# An antibody Fv against the HMA domain of a plant protein

The target is the HMA domain of heavy metal-associated isoprenylated plant protein 26 from Arabidopsis thaliana.

Target sequence: LQTVEIKVKMDCEGCERKVRRSVEGMKGVSSVTLEPKAHKVTVVGYVDPNKVVARMSHRTGKKVE

Starting Fv: VH: QVQLQQSGAELARPGASVKLSCKASGYTYPSGQSNWVKQRTGQGLEWIGEIVTLEGTGYYNEKFKGKATLTADKSSSTAYMQLSSLTSEDSAVYFCTRAIDDDDFDYSAFGYWGQGTLVTVSA VL: QAVVTQESALTTSPGETVTLTCRSSTGAVTNNDLANWVQEKPDHLFTGLIGGDNYRLPGVPARFSGSLIGDKAALTITGAQTEDEAIYFCALIGDTPDVFGGGTKLTVL

Co-folded model of the target and the binder:
Amino acid sequence: LQTVEIKVKMDCEGCERKVRRSVEGMKGVSSVTLEPKAHKVTVVGYVDPNKVVARMSHRTGKKVE
Amino acid sequence: QVQLQQSGAELARPGASVKLSCKASGYTYPSGQSNWVKQRTGQGLEWIGEIVTLEGTGYYNEKFKGKATLTADKSSSTAYMQLSSLTSEDSAVYFCTRAIDDDDFDYSAFGYWGQGTLVTVSA
Amino acid sequence: QAVVTQESALTTSPGETVTLTCRSSTGAVTNNDLANWVQEKPDHLFTGLIGGDNYRLPGVPARFSGSLIGDKAALTITGAQTEDEAIYFCALIGDTPDVFGGGTKLTVL
Repeated sequence: LQTVEIKVKMDCEGCERKVRRSVEGMKGVSSVTLEPKAHKVTVVGYVDPNKVVARMSHRTGKKVE
Repeated sequence: QVQLQQSGAELARPGASVKLSCKASGYTYPSGQSNWVKQRTGQGLEWIGEIVTLEGTGYYNEKFKGKATLTADKSSSTAYMQLSSLTSEDSAVYFCTRAIDDDDFDYSAFGYWGQGTLVTVSA
Repeated sequence: QAVVTQESALTTSPGETVTLTCRSSTGAVTNNDLANWVQEKPDHLFTGLIGGDNYRLPGVPARFSGSLIGDKAALTITGAQTEDEAIYFCALIGDTPDVFGGGTKLTVL
């Protein structure tokens, strides 16, 4: 079980939805928490952190860390 | 096989509320997005909103804010939509759909469809 | 507010290749719009066909493919069959709200 914290800018409701959708359905994800004002997404689950970051970057087109 | 089983037809009076359900089975894991779609006779499809079953977060078409309330119960893999303050304009077939999503970076929001639930609002 | 436009009807013959298109009123359709394609057969039988980035859903025949052609999303059926006669909807889902097109009635004669 891992906790992955990701920095990504979410400056609108559409952007938040897109970010959440990018990882919500991944195998092994137990929770997704968005803190838009902190530019932070927390993903908890049995996941590979590198796959989470790559998926979010690919699906949103955003710079993620 | 993934299957979406929707609740039965509803007959309601104007001003009432109804709550529709959509139970998913056959998924490897319970997370994902459930969508609700409205189809009136002789008309196309309208997206009502999505509920993220993992967190219970809903995203709504502005047209349906205040009309529809989306909820989910991840322990039973069931999504719900409550329609309130019913009018004849709400008479339609309502579908739940679920996304297909995996590690391949591909995405289908409307991959799996339920059989539809007919809602009839009459005086 | 986006309006998604599809051909109202198309006719093809068995074995022919046919392409259905999906246009947005707000501009060119891009990969970020995550175009999805759905088939409706009689009695409200809806089946997902193509997800974003041309993902063909499990069990969908290989003759169905998605693409971007010019400013539009496209669904191509290579070697159409009589059972492909149906209504086909596209949906653009990259932003809120998700928007369905009006559907294309495909006739296979």

The site spans an arginine-rich helix from Glu13 to Val23, the loop and strand from Glu24 to Leu34, and a second helix bearing Arg55, His58 and Arg59. Binder residues are marked VH or VL and numbered sequentially along each chain; unmarked residues belong to the target. All structures and effects on binding are computed rather than measured. Each variant is compared with its parent, the best design so far.

## 1. VH Asp104 to Phe

VH Asp104 to Phe, in CDR-H3, is predicted to stabilize the complex and is carried forward. The aspartate has no stable partner, whereas the ring rests against Arg59. The pose shifts, and VH Asp103 gains salt bridges to Arg55 and Arg59, so part of the benefit may be indirect.

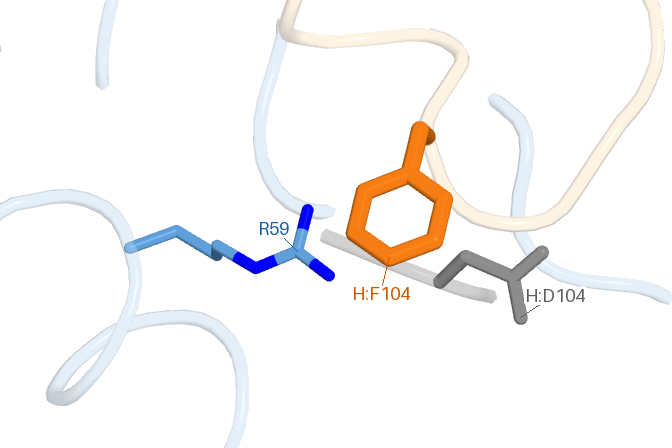
VH Asp104 to Phe beside Arg59, with the old binder laid onto the new pose (old side chain gray, new orange, target blue). Throughout, dashed lines are the polar contacts of just the one model drawn; some don't hold up in repeat predictions, and the text doesn't count them.

## 2. VH Tyr29 to Glu and VH Phe105 to Ile

Together, VH Tyr29 to Glu and VH Phe105 to Ile are expected to hurt. In the parent, VH Tyr29 lies against Gly25 and Lys27, while VH Phe105 nestles among Ser22, Val23, Gly25, Met26 and Arg55. The variant cannot be placed reliably, so lost aromatic packing is only a possible cause.

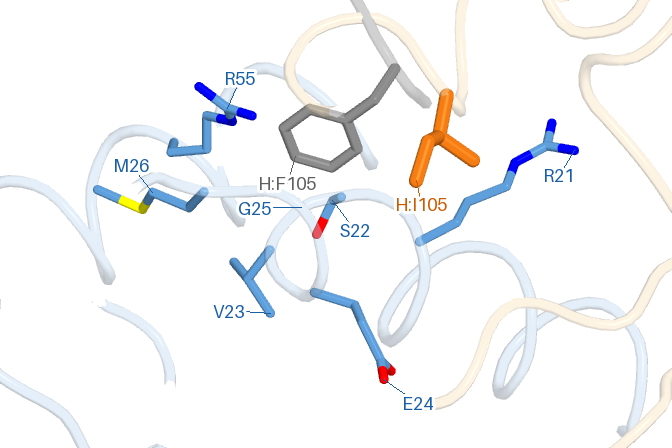
VH Phe105 to Ile, with Arg21 through Met26 and Arg55.

## 3. VL Ile93 to Phe

VL Ile93 to Phe, in CDR-L3, is predicted to be strongly deleterious. The isoleucine's backbone hydrogen-bonds to Arg21. A bulky ring might disturb that close approach, but no dependable pose is available to check this.

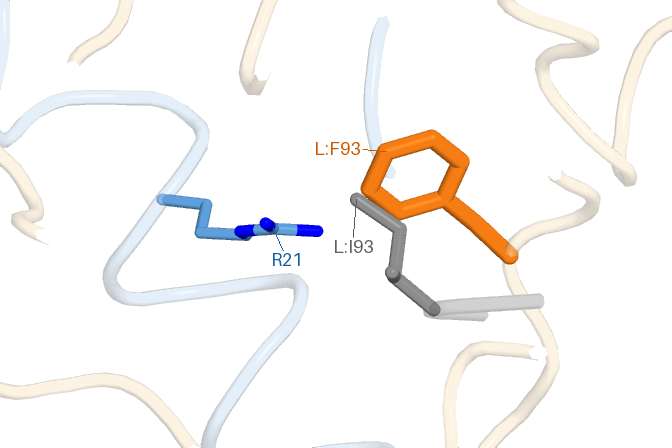
VL Ile93 to Phe beside Arg21.

## 4. VH Gly32 to Met and VH Glu55 to Ser

Pairing VH Gly32 to Met with VH Glu55 to Ser is expected to help, and both are kept. Methionine, like glycine, only grazes Glu24, and serine gives up the glutamate's hydrogen bond to the Val32 backbone. These contacts do not explain the gain.

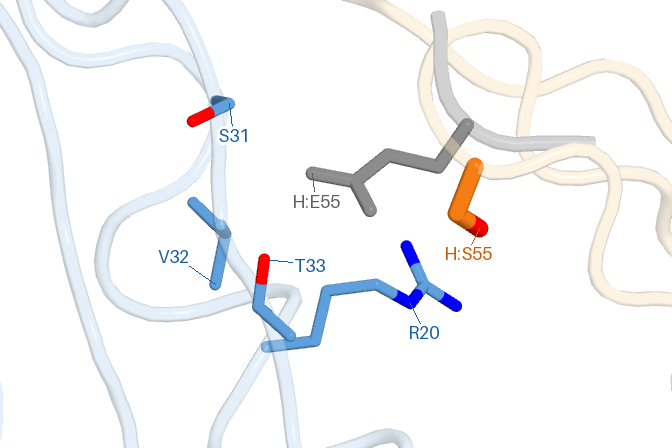
VH Glu55 to Ser, with Arg20, Ser31, Val32 and Thr33.

## 5. VH Tyr59 to Trp and VH Phe104 to Gly

VH Tyr59 to Trp with VH Phe104 to Gly is predicted to destabilize the complex greatly. Tryptophan retains the packing against Glu13 and Arg17 and adds Arg20. Glycine loses touch with Arg59, and the salt bridge from VH Asp103 to Arg59 disappears. A more flexible CDR-H3 could be responsible, although neither substitution is tested alone.

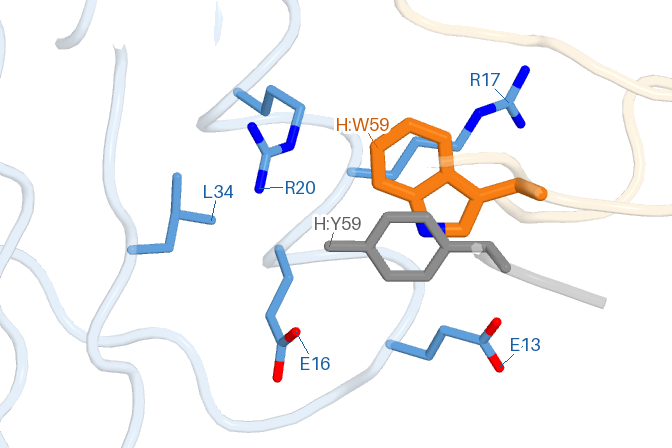
VH Tyr59 to Trp, with Glu13, Arg17 and Arg20.

## 6. VH Tyr107 to Trp and VL Thr96 to Ser

Combining VH Tyr107 to Trp with VL Thr96 to Ser is predicted to be deleterious. Either ring lies against Arg59. Threonine, however, contacts Glu13 and hydrogen-bonds to Arg17, while serine merely brushes the helix. The threonine methyl may help hold the hydroxyl in position.

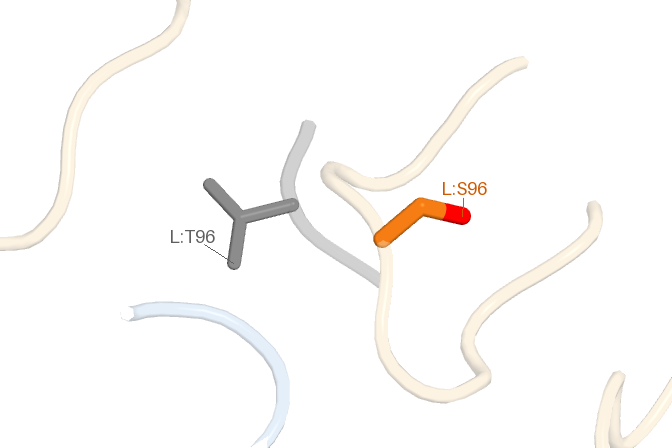
VL Thr96 to Ser, with the old binder laid onto the new pose and no target residue near enough to draw.

## 7. VH Val52 to Phe

VH Val52 to Phe, in CDR-H2, is predicted to be beneficial and gives the new parent. Valine reaches only Arg20; the ring covers Arg20, Arg21 and Glu24, whose long side chains offer nonpolar surface beneath their charges. Nearby VH Leu54 gains packing against Glu24, Val29 and Ser30. The closer fit apparently outweighs the salt bridges lost by VH Glu50 and VH Asp103.

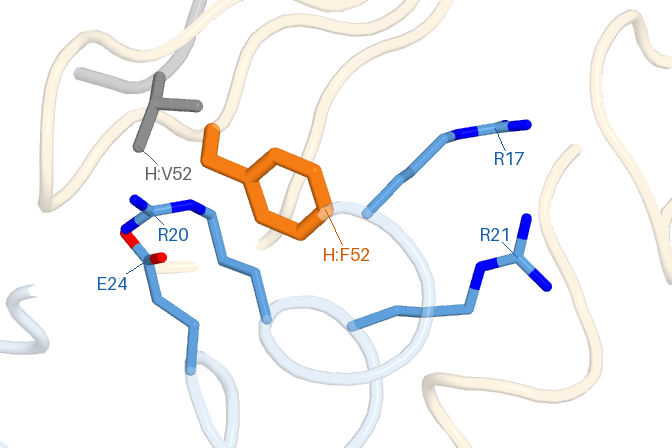
VH Val52 to Phe, with Arg17, Arg20, Arg21 and Glu24.

## 8. VH Phe52 to Arg and VL Gly94 to Ala

VH Phe52 to Arg, made alongside VL Gly94 to Ala, is expected to hurt. The arginine forms a salt bridge with Glu24 but brings positive charge close to Arg21, where the ring had packed. Repulsion is a plausible cause, since VL position 94 hardly meets the target in either form.

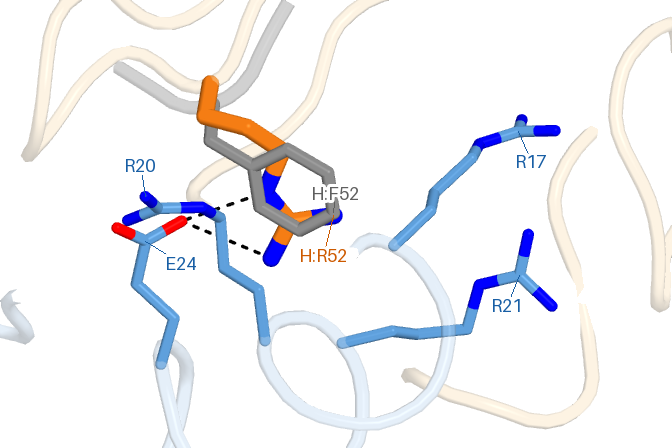
VH Phe52 to Arg, with Arg17, Arg20, Arg21 and Glu24.

## 9. VH Phe52 to Pro and VH Asp106 to Ser

VH Phe52 to Pro and VH Asp106 to Ser are jointly predicted to destabilize the complex severely. Of the ring's partners, proline keeps only Arg20. Serine hydrogen-bonds to Arg59 through the backbone but cannot replace the aspartate's salt bridges to Arg55 and Arg59. The pose shifts, perhaps because the hold on both helices loosens.

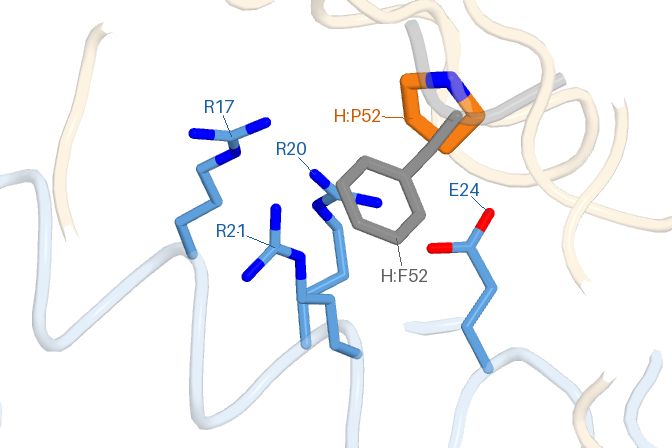
VH Phe52 to Pro, with Arg17, Arg20, Arg21 and Glu24.

## 10. VH Tyr59 to Glu

On its own, VH Tyr59 to Glu is expected to hurt badly. This CDR-H2 tyrosine lies across Glu13 and Arg17 and hydrogen-bonds to Arg20. The variant's pose is uncertain, but the result suggests that a negative charge cannot stand in for the ring, even beside arginines.

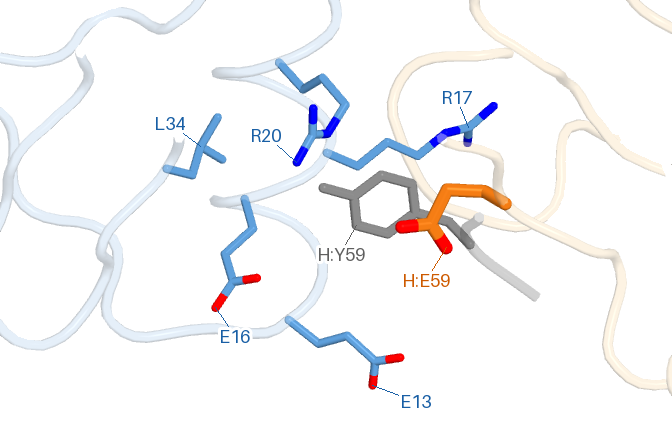
VH Tyr59 to Glu, with Glu13, Glu16, Arg17 and Arg20.

## 11. VH Leu54 to Gln and VL Ile93 to Gln

VH Leu54 to Gln with VL Ile93 to Gln is predicted to be deleterious. VH Gln54 hydrogen-bonds to the Ser30 backbone but loses the leucine's contact with Val29 and backbone bond to Glu24. VL Gln93 loses the backbone bond to Arg21. Either polar replacement could account for the cost.

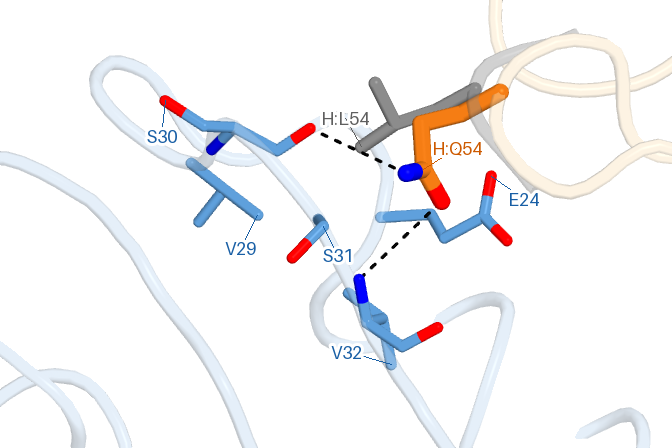
VH Leu54 to Gln, with Glu24 and Val29 through Val32.

## 12. VH Phe105 to Tyr and VH Asp106 to Thr

VH Phe105 to Tyr plus VH Asp106 to Thr is predicted to be neutral, so the parent stays. Both new residues only skim Arg59, giving up the ring's packing around Gly25 and the aspartate's salt bridges. VH Asp101 now pairs with Arg55 and Arg59, which may compensate.

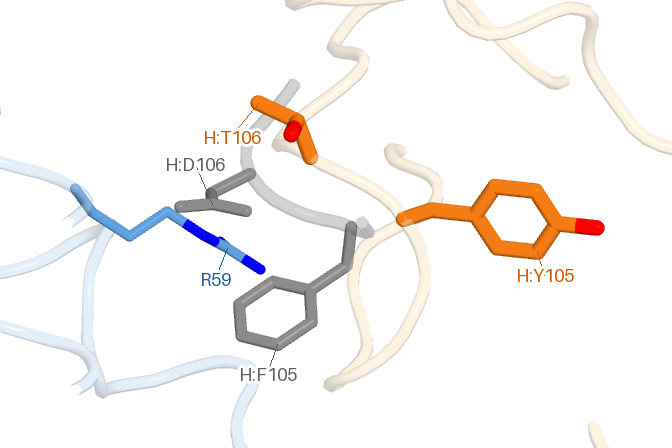
VH Phe105 to Tyr and VH Asp106 to Thr beside Arg59, with the old binder laid onto the new pose.

## 13. VH Tyr29 to Thr

VH Tyr29 to Thr, in CDR-H1, is expected to make little difference and is not adopted. Tyrosine lies along Gly25, Met26 and Lys27 and hydrogen-bonds to the Val29 backbone, whereas threonine scarcely reaches the loop. Those contacts seem to contribute little.

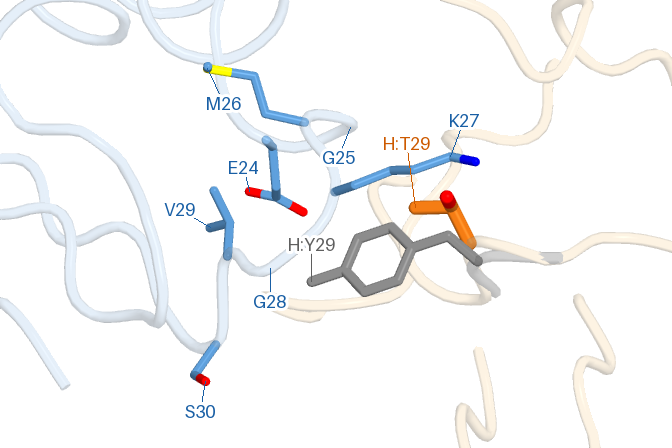
VH Tyr29 to Thr, with Glu24 through Ser30.

## 14. VH Tyr59 to Arg and VH Tyr107 to Asn

The combination of VH Tyr59 to Arg and VH Tyr107 to Asn is predicted to be highly deleterious. It removes the rings that rest against Arg17 and Arg59, respectively, and adds positive charge opposite a basic helix. Both effects could matter, but the variant has no trustworthy pose.

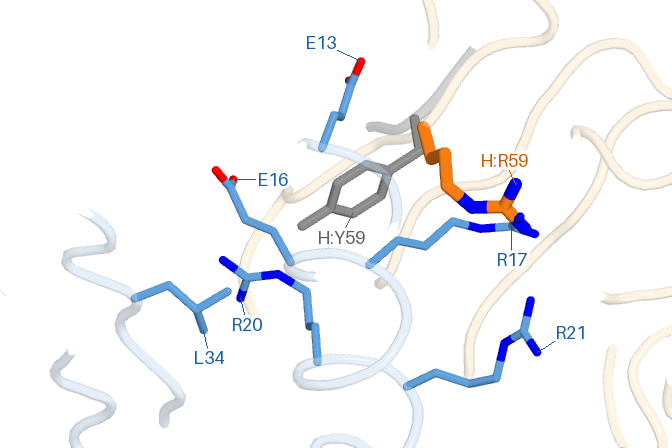
VH Tyr59 to Arg, laid onto the parent's pose, with Glu13, Arg17, Arg20 and Arg21.

## 15. VH Thr57 to Val and VH Phe105 to Tyr

VH Thr57 to Val with VH Phe105 to Tyr is predicted to stabilize the complex, and both enter the parent. Valine contacts Arg20 as threonine does. Tyrosine stays against Gly25 and Arg55 and adds hydrogen bonds to the backbone of Arg21, Ser22, Val23 and Gly25. Its hydroxyl plausibly satisfies exposed peptide groups at the helix end. It cannot take sole credit, however, and in variant 12 the same tyrosine makes none of these bonds.

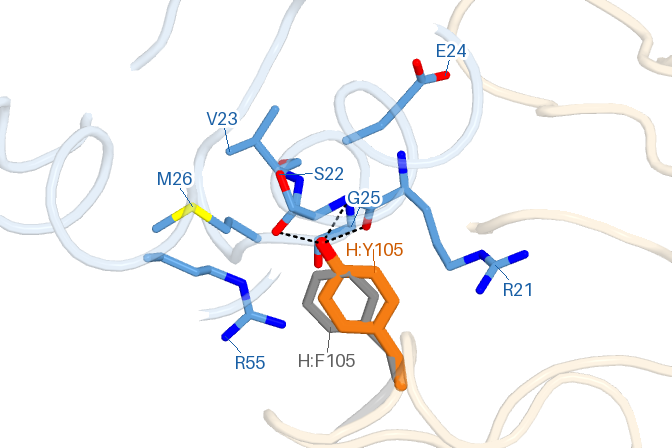
VH Phe105 to Tyr, with Arg21 through Met26 and Arg55.

## 16. VL Asp95 to Ser

For VL Asp95 to Ser the predicted effect is neutral, and the parent is retained. Both residues make only glancing contact with Arg17, suggesting that a charge merely near an arginine adds little.

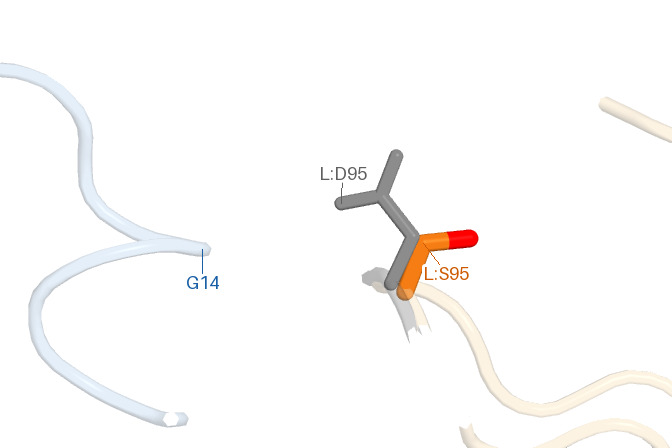
VL Asp95 to Ser beside Gly14.

## 17. VH Asp101 to Glu and VH Tyr107 to Glu

VH Asp101 to Glu together with VH Tyr107 to Glu is expected to hurt. Neither acid at VH position 101 engages the target steadily. VH Glu107 loses the ring's contact with Arg59, and VH Tyr105 loses its bonds to Arg21 and Ser22, hinting that CDR-H3 is less well seated.

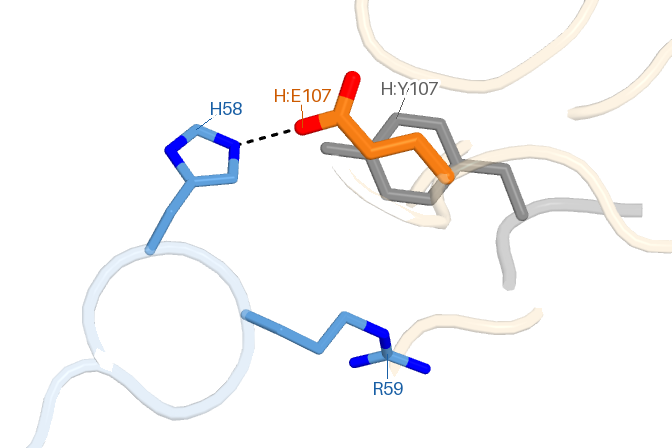
VH Tyr107 to Glu, with His58 and Arg59.

## 18. VH Tyr105 to Asp

VH Tyr105 to Asp is predicted to destabilize the complex. The tyrosine's network at the helix end gives way to a backbone hydrogen bond with Arg59, and VH Asp106 loses its salt bridge to Arg55. Aspartate is probably too short to fill the ring's place.

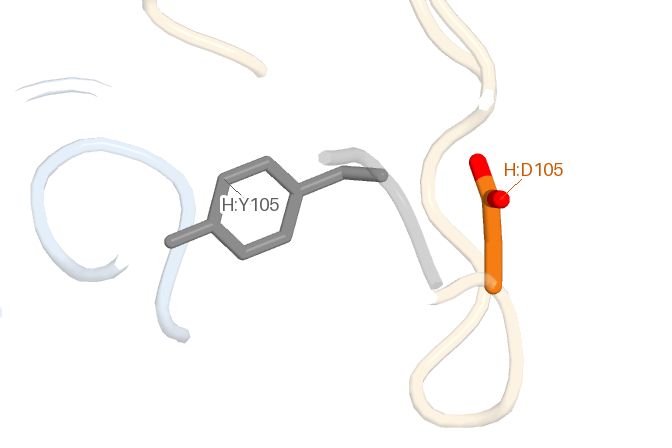
VH Tyr105 to Asp, with the old binder laid onto the new pose and no target residue near enough to draw.

## The resulting design

Variant 15 is the best overall and is predicted to be far better than the starting Fv. Its substitutions are all in VH: Gly32 to Met, Val52 to Phe, Glu55 to Ser, Thr57 to Val, Asp104 to Phe and Phe105 to Tyr. Its interface is modelled with confidence.

Final Fv: VH: QVQLQQSGAELARPGASVKLSCKASGYTYPSMQSNWVKQRTGQGLEWIGEIFTLSGVGYYNEKFKGKATLTADKSSSTAYMQLSSLTSEDSAVYFCTRAIDDDFYDYSAFGYWGQGTLVTVSA VL: QAVVTQESALTTSPGETVTLTCRSSTGAVTNNDLANWVQEKPDHLFTGLIGGDNYRLPGVPARFSGSLIGDKAALTITGAQTEDEAIYFCALIGDTPDVFGGGTKLTVL

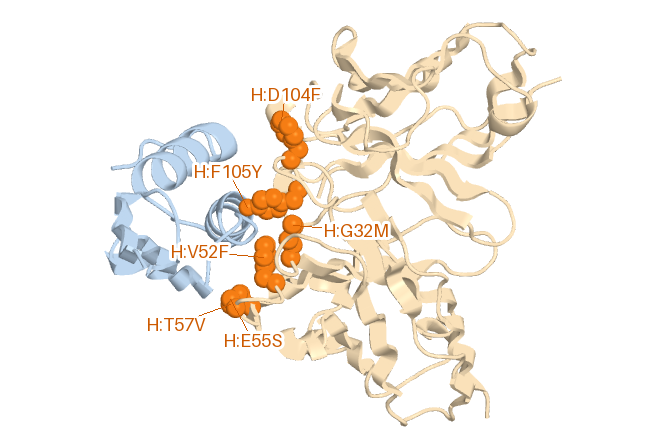
The final complex, with the target pale blue, the binder pale orange and side chains that differ from the start as orange spheres.

## What the target asks of a binder

The predictions favor aromatic rings laid against this site's arginines: Phe at VH 52 and Tyr at VH 59 on the first helix, and Tyr at VH 105 at its end. Phe is also favored over Asp at VH 104, although it has no steady contact in the final model. Paired substitutions give weaker support for keeping VH Leu54, VH Tyr107 and VL Thr96.

Acids appear useful where they have a definite partner, as VH Asp106 does in Arg55 and Arg59, and VH Glu50 and VL Asp98 do in Arg17. VH 29 and VL 95 tolerate small polar residues. The predictions argue against trading the central rings for acids, placing arginine opposite the basic helix, and putting a bulky ring in place of VL Ile93.